Designing a minibinder against a glutathione peroxidase

The target was a glutathione peroxidase from Oxalobacteraceae.

Target sequence: MNDTQNRPPFPDRLSVDPRSPYYNAAIFEHDVGIKLNDKERFEVEEYCISEGWIKVPAGKALDRKGNPLMTKVKGTVEPFYR

Starting binder: NEEEERRMLEELLDKTYDMIIETWRILRILYYYRDKIAEEMAAEGGGDEELSAIYMIIERLIRFLKAIMRRLRRLAREIERRLQ

In silico complex, binder last:
């Protein structure tokens, strides 16, 4: 399928935030999942494989722009395409 | 004037980025529950018509939001090009 053949390789670090230097629109054309320690996490907004963390909301708290405050969770990170 | 136009486009771009992030957050919720429902359907042997209907609605919503995401990314790229 064309979608499968056009799947870019996952970078070491990736963010869903288009303002981030780690944003990659081509990857997000596909269904992306993130595992931490072999368990899928659905709240991930950024990851780094080499540093071994994901960024997830720290509860319901928001910053001044209304974005969730974020926290890093350490572990073995594995991005995948569904 | 040009300065007013530029300020308006910069504001729109900022809002477009916000919409991209928020749309992704919605998609994550739908992916989670799609997987949960698929697990439940597999456990029941696939005969629950109401559960299957909910699954199909979630799948349709996912497809729709992905199309919206493509449009939002297009909009962002067009604004970025104009602001160069």
């Amino acid at each position: 399928m064309n979608d499968t053949q056009n799947r870019p390789p996952f970078p070491d670090r990736l963010s869903v935030d288009p303002r981030s230097p780690y944003y990659n629109a081509a990857i997000f054309e596909h269904d992306v999942g993130i595992k931490l320690n072999d368990k899928e996490r659905f709240e991930v907004e950024e990851y780094c494989i080499s540093e071994g963390w994901i960024k997830v909301p720290a509860g319901k708290a928001l910053d001044r722009k209304g974005n969730p405050l974020m926290t890093k969770v350490k572990g073995t990170v594995e991005p995948f395409y569904r | 004037n040009e300065e007013e136009e530029r300020r308006m486009l910069e504001e729109l771009l900022d809002k477009t980025y916000d919409m991209i992030i928020e749309t992704w957050r919605i998609l994550r919720i739908l992916y989670y529950y799609r997987d949960k429902i698929a697990e439940e359907m597999a456990a029941e042997g696939g005969g629950d018509e109401e559960l299957s209907a909910i699954y199909m609605i979630i799948e349709r919503l996912i497809r729709f939001l992905k199309a919206i995401m493509r449009r939002l990314r297009r909009l962002a790229r067009e604004i970025e090009r104009r602001l160069q």

Every structure and binding effect described here was computed rather than measured.

In the first trial, Tyr17Phe/Tyr32Phe yielded a binder predicted to be about equivalent to the starting design, which remained the baseline. Both swaps removed a hydroxyl from a ring on the binder's first helix. Phe17 still lay against the target's Pro18 and Arg19, and Phe32 against its Phe42, suggesting that the rings mattered more than their hydroxyls.

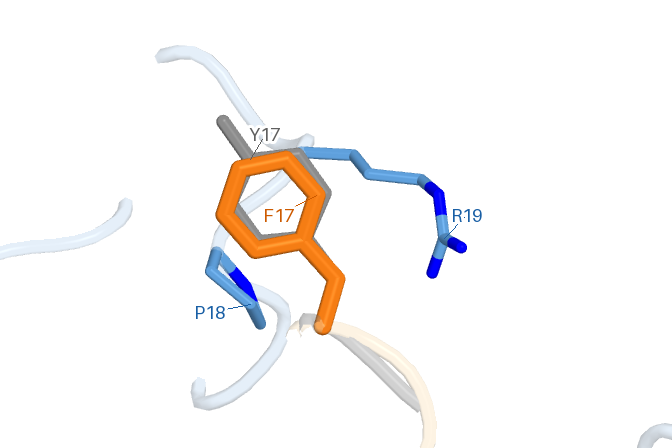
Tyr17Phe beside the target's Pro18 and Arg19, with the old side chain in gray, the new one in orange and target residues in blue. Here and below, any dashes link polar atoms that lie close in one sampled model; the text follows the consensus of the predictions, so the two can differ.

The binder bearing Lys66Arg, on the second helix, was predicted to engage the target about as tightly as the baseline, and the swap was not kept. Lysine had formed a salt bridge with the target's Asp31. Arginine stayed against that residue but traded the bridge for a hydrogen bond to the target's Glu29 backbone, apparently an even exchange.

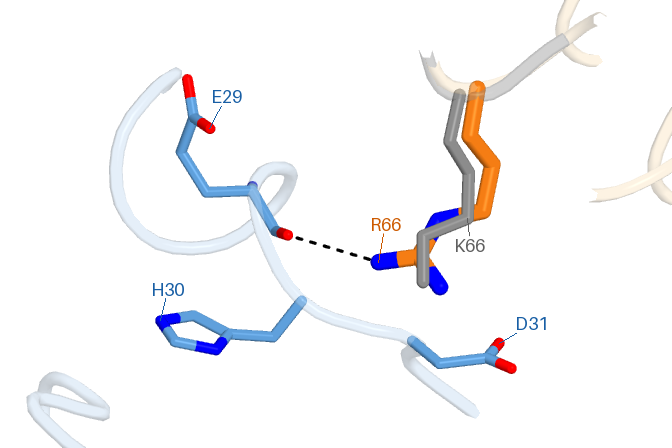
Lys66Arg with the target's Glu29, His30 and Asp31.

After Arg28Leu, the binder showed a predicted gain in affinity and became the new baseline. Arginine, on the first helix, had rested against the target's Phe42, while leucine reached both Phe42 and Val32. A compact nonpolar side chain probably suited these greasy neighbors better than a long charged one. The binder's Ile29 and Tyr32 also picked up contacts with the target's Phe42 and Glu40, respectively, although a few were lost elsewhere.

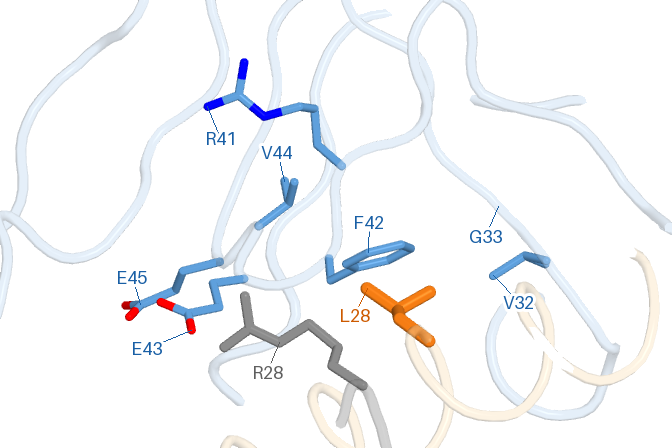
Arg28Leu near the target's Val32 and Phe42.

Predicted binding after Glu22Met/Asp35Ser was reduced, so both swaps were dropped. Position 22 had no lasting contact before or after. Asp35 had been paired with the target's Arg82, whereas serine lay against Phe42. The binder also shifted, pulling Leu28 away from the target's Val32 and Ile29 away from its Phe42. Either the lost charge pair or the looser packing could have been responsible.

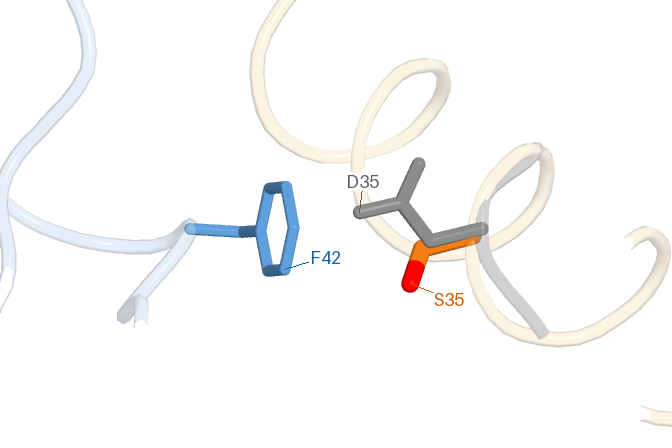
Asp35Ser by the target's Phe42, with the old binder laid onto the new pose.

Ile21Leu/Ile29Thr yielded a far looser binder in the prediction and was discarded. Leu21 still met the target's Val16 and Asp17, but the smaller, more polar Thr29 let go of its Phe42. Among other changes, the binder's Arg34 lost a salt bridge to the target's Asp31 and sat near the like-charged Arg82. Neither swap could be blamed alone.

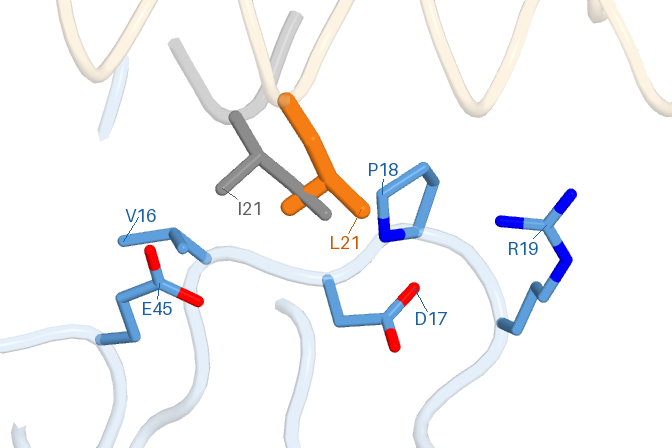
Ile21Leu among the target's Val16, Asp17, Pro18 and Arg19.

The binder bearing Asp18Tyr/Asp35Glu was expected to hold the target less tightly, leaving the baseline in place. Glu35 preserved the salt bridge to the target's Arg82. Tyr18, however, gave up a bridge to its Arg19 for contact with Pro68, and the binder's Asp14 lost its own bridge to Arg19. Leaving that arginine without its acidic partners was a plausible cost.

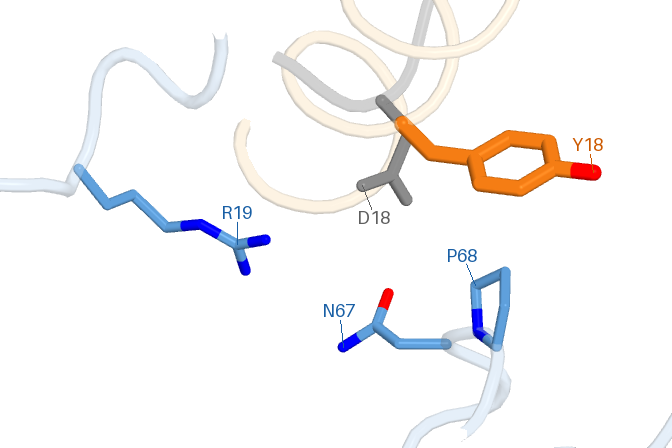
Asp18Tyr with the target's Arg19, Asn67 and Pro68.

After Ile29Leu/Arg34Asn, the binder showed a large loss in computed affinity, and the pair was set aside. Leu29 kept the contact with the target's Phe42, but the short, neutral Asn34 found no stable partner where arginine had bridged to the target's Asp31. The binder's Asp35 also ended up near the like-charged Glu40. The lost bridge was the likelier cause, though it was not tested separately.

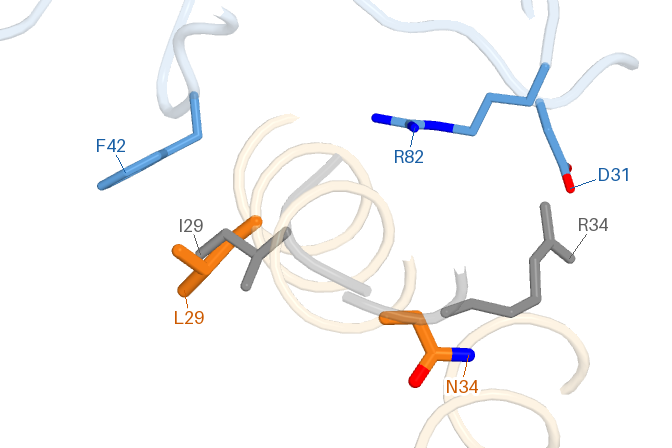
Ile29Leu/Arg34Asn with the target's Asp31, Phe42 and Arg82.

Modelled binding after Lys66Leu was sharply reduced, and lysine stayed. Leucine could not replace the salt bridge to the target's Asp31, and the binder could no longer be placed reliably on the target. Since arginine had been tolerated, this position seemed to need a long, positively charged side chain.

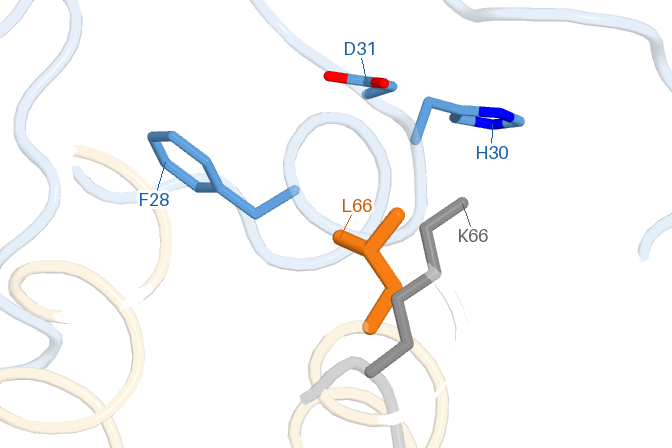
Lys66Leu near the target's Phe28, His30 and Asp31.

Arg25Pro/Asp35Met yielded a binder predicted to match the baseline, and it was not adopted. Arg25 had lain against the target's Glu43 and Pro57 and bridged to its Glu45, while proline kept only Glu43. Met35 merely grazed the target's Arg82, and the binder's Ile21 gained contact with Glu45. The contacts did not explain why giving up these salt bridges, and putting proline in a helix, cost so little.

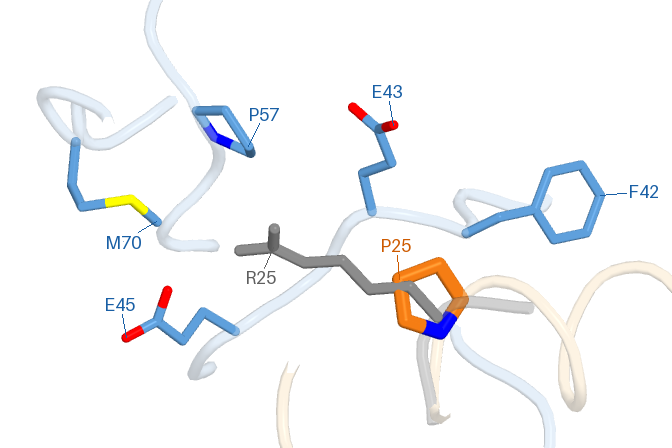
Arg25Pro with the target's Phe42, Glu43, Glu45 and Pro57.

The binder bearing Tyr32Glu was predicted to engage the target far less tightly and was not kept. Tyrosine had covered the target's Glu40 and Phe42, and with glutamate no dependable binding arrangement emerged. The swap removed a ring and brought an acid toward another acid, both plausible penalties.

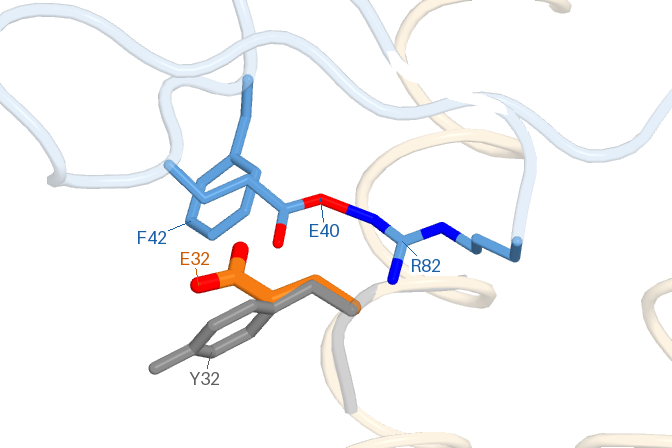
Tyr32Glu near the target's Glu40, Phe42 and Arg82, with the variant laid onto the earlier design's pose.

After Asp35Arg, predicted affinity fell steeply, so aspartate remained. The swap reversed the charge that had paired with the target's Arg82, and the position of the whole binder became uncertain. Repulsion between the arginines was a reasonable explanation.

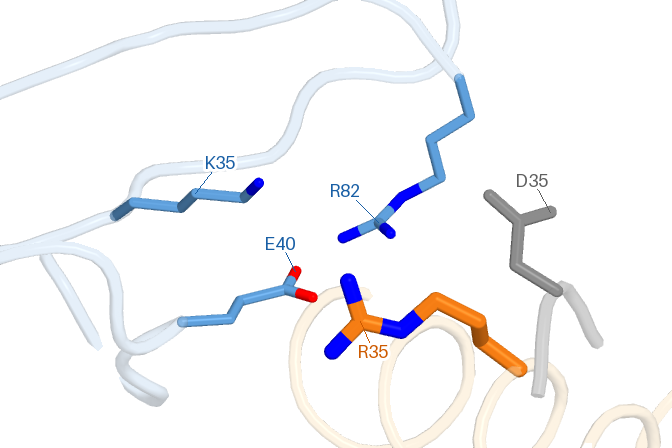
Asp35Arg with the target's Lys35, Glu40 and Arg82.

Computed binding after Arg25Phe was improved, and this design became the baseline. The ring gave up the salt bridge to the target's Glu45 but spread across its Glu43, Val44, Glu45 and Pro57, while the binder's Leu28 lost touch with Phe42. Broad packing seemed to be worth more here than a charge pair, even beside acidic residues, whose side chains offer some nonpolar carbon.

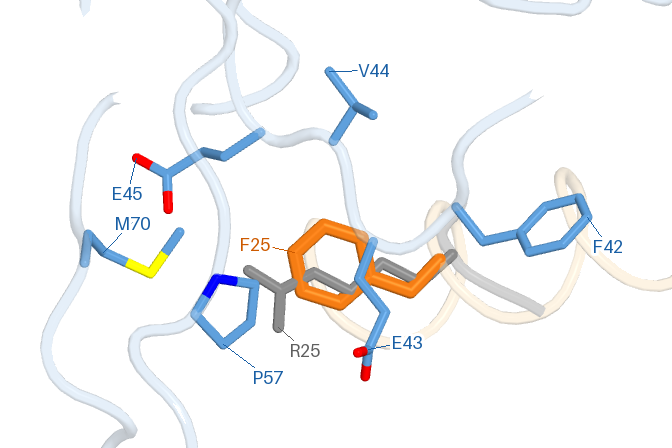
Arg25Phe against the target's Glu43, Val44, Glu45 and Pro57.

Tyr32Glu, applied to this new baseline, yielded a far looser predicted binder and was dropped. This time glutamate could be seen against the target's Glu40 and Phe42, where tyrosine had been, with its negative charge close to that of Glu40. That supported repulsion as part of the penalty.

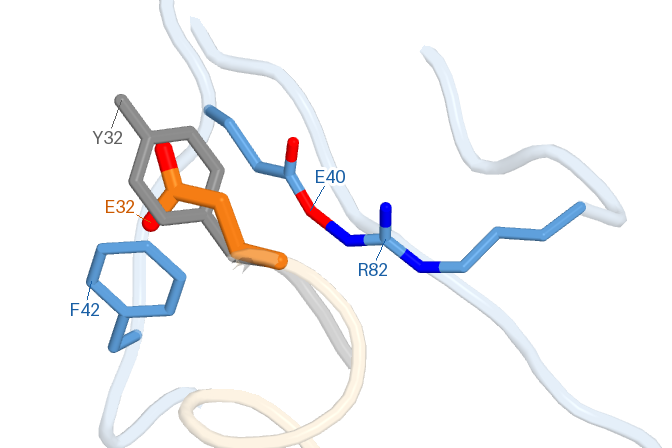
Tyr32Glu beside the target's Glu40, Phe42 and Arg82.

The binder bearing Asp35Asn was modelled as engaging the target less tightly, and the baseline stood. Asparagine is nearly the same shape as aspartate but uncharged, and it only brushed the target's Arg82. This single swap suggested that the salt bridge helped, although methionine had passed without net cost when paired with Pro25.

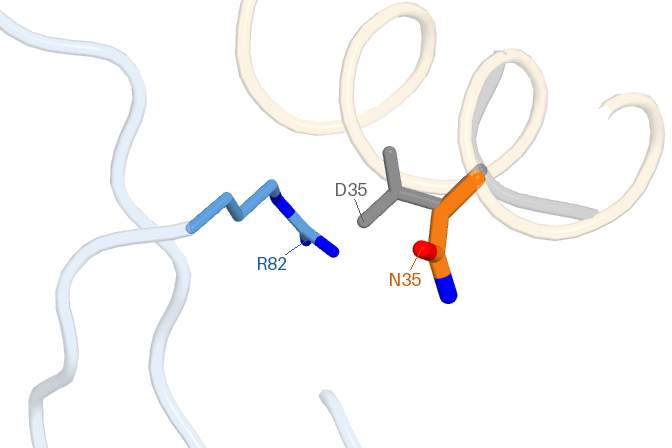
Asp35Asn next to the target's Arg82.

After Tyr31Ile, the binder showed a large predicted loss in affinity, so tyrosine was retained. Isoleucine still touched the target's Asp31 and Arg82, while the binder's Arg73 lost a salt bridge to the target's Glu29. A flat ring with a hydroxyl may have suited these charged neighbors better, but the contacts did not account for the size of the drop.

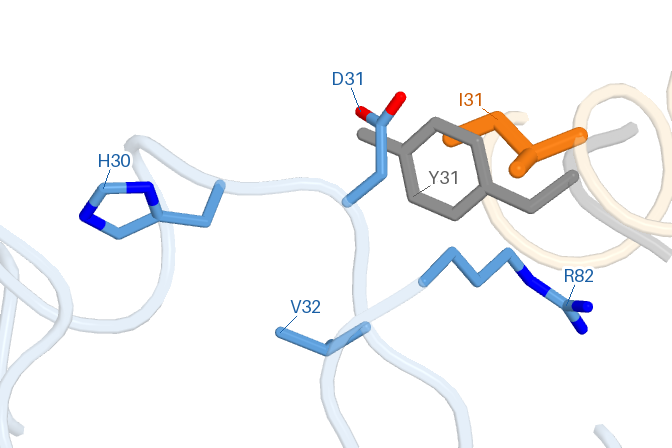
Tyr31Ile with the target's His30, Asp31, Val32 and Arg82.

Predicted binding after Trp24Met/Arg73Asn was improved, and both swaps entered the baseline. Met24 kept tryptophan's contacts with the target's Val16 and Phe28 but not Val32. On the second helix, Asn73 gave up the bridge to the target's Glu29 and only skimmed its Tyr23. Flexible methionine may have fitted the nonpolar patch more easily, but the contacts offered no clear reason for the gain, and neither swap was tried alone.

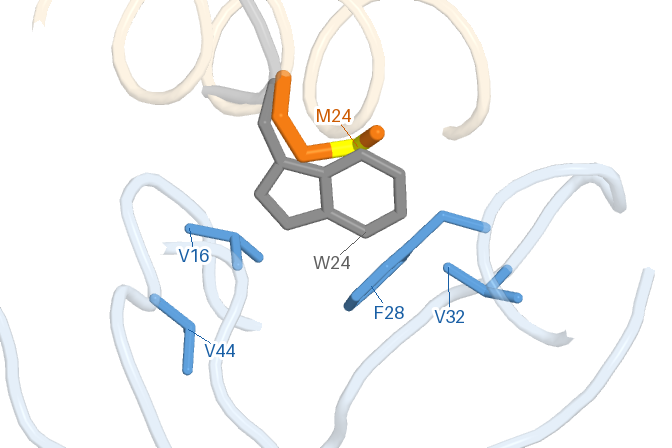
Trp24Met among the target's Val16, Phe28, Val32 and Val44.

Ile21Leu yielded a looser binder in the prediction and was not carried forward. Leucine met the target's Val16 and Asp17 just as isoleucine had. Yet the binder's Leu28 lost the target's Val32, and its Tyr31 lost a hydrogen bond to the target's Asp31, while its Asp14 gained one to Arg19. The different branching may have nudged the helix, since Leu28 had also slipped when Leu21 was paired with Thr29.

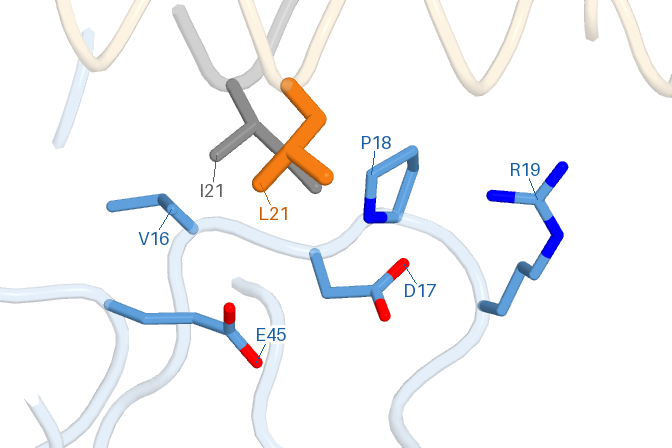
Ile21Leu beside the target's Val16, Asp17, Pro18 and Arg19.

The best design overall carried Trp24Met/Arg25Phe/Arg28Leu/Arg73Asn. It was predicted to bind far better than the starting design, with a confidently modelled interface.

Final binder: NEEEERRMLEELLDKTYDMIIETMFILLILYYYRDKIAEEMAAEGGGDEELSAIYMIIERLIRFLKAIMRRLNRLAREIERRLQ

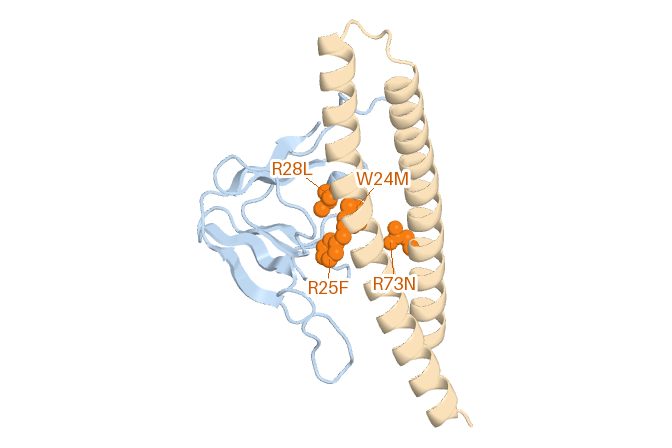
The final complex, with the target in pale blue, the binder in pale orange and the side chains that differ from the start as orange spheres.

For this target, the predictions favored a nonpolar middle on the binder's first helix: Ile21 and Met24 around the target's Val16, Phe25 over its Glu43 to Glu45, Leu28 on its Val32 and Ile29 on its Phe42. They also favored aromatic rings at binder positions 31 and 32, against the target's Asp31 and Phe42, respectively.

Around that middle, the predictions favored matched charges: the binder's Asp14 and Asp18 facing the target's Arg19, Asp35 facing its Arg82, and Arg34 and Lys66 facing its Asp31. The support was most direct at positions 35 and 66, while the bridges from positions 25 and 73 appeared dispensable. The changes to avoid were an acid at 32, a positive charge at 35, a nonpolar residue at 66, isoleucine in place of the ring at 31, and even the modest step from isoleucine to leucine at 21.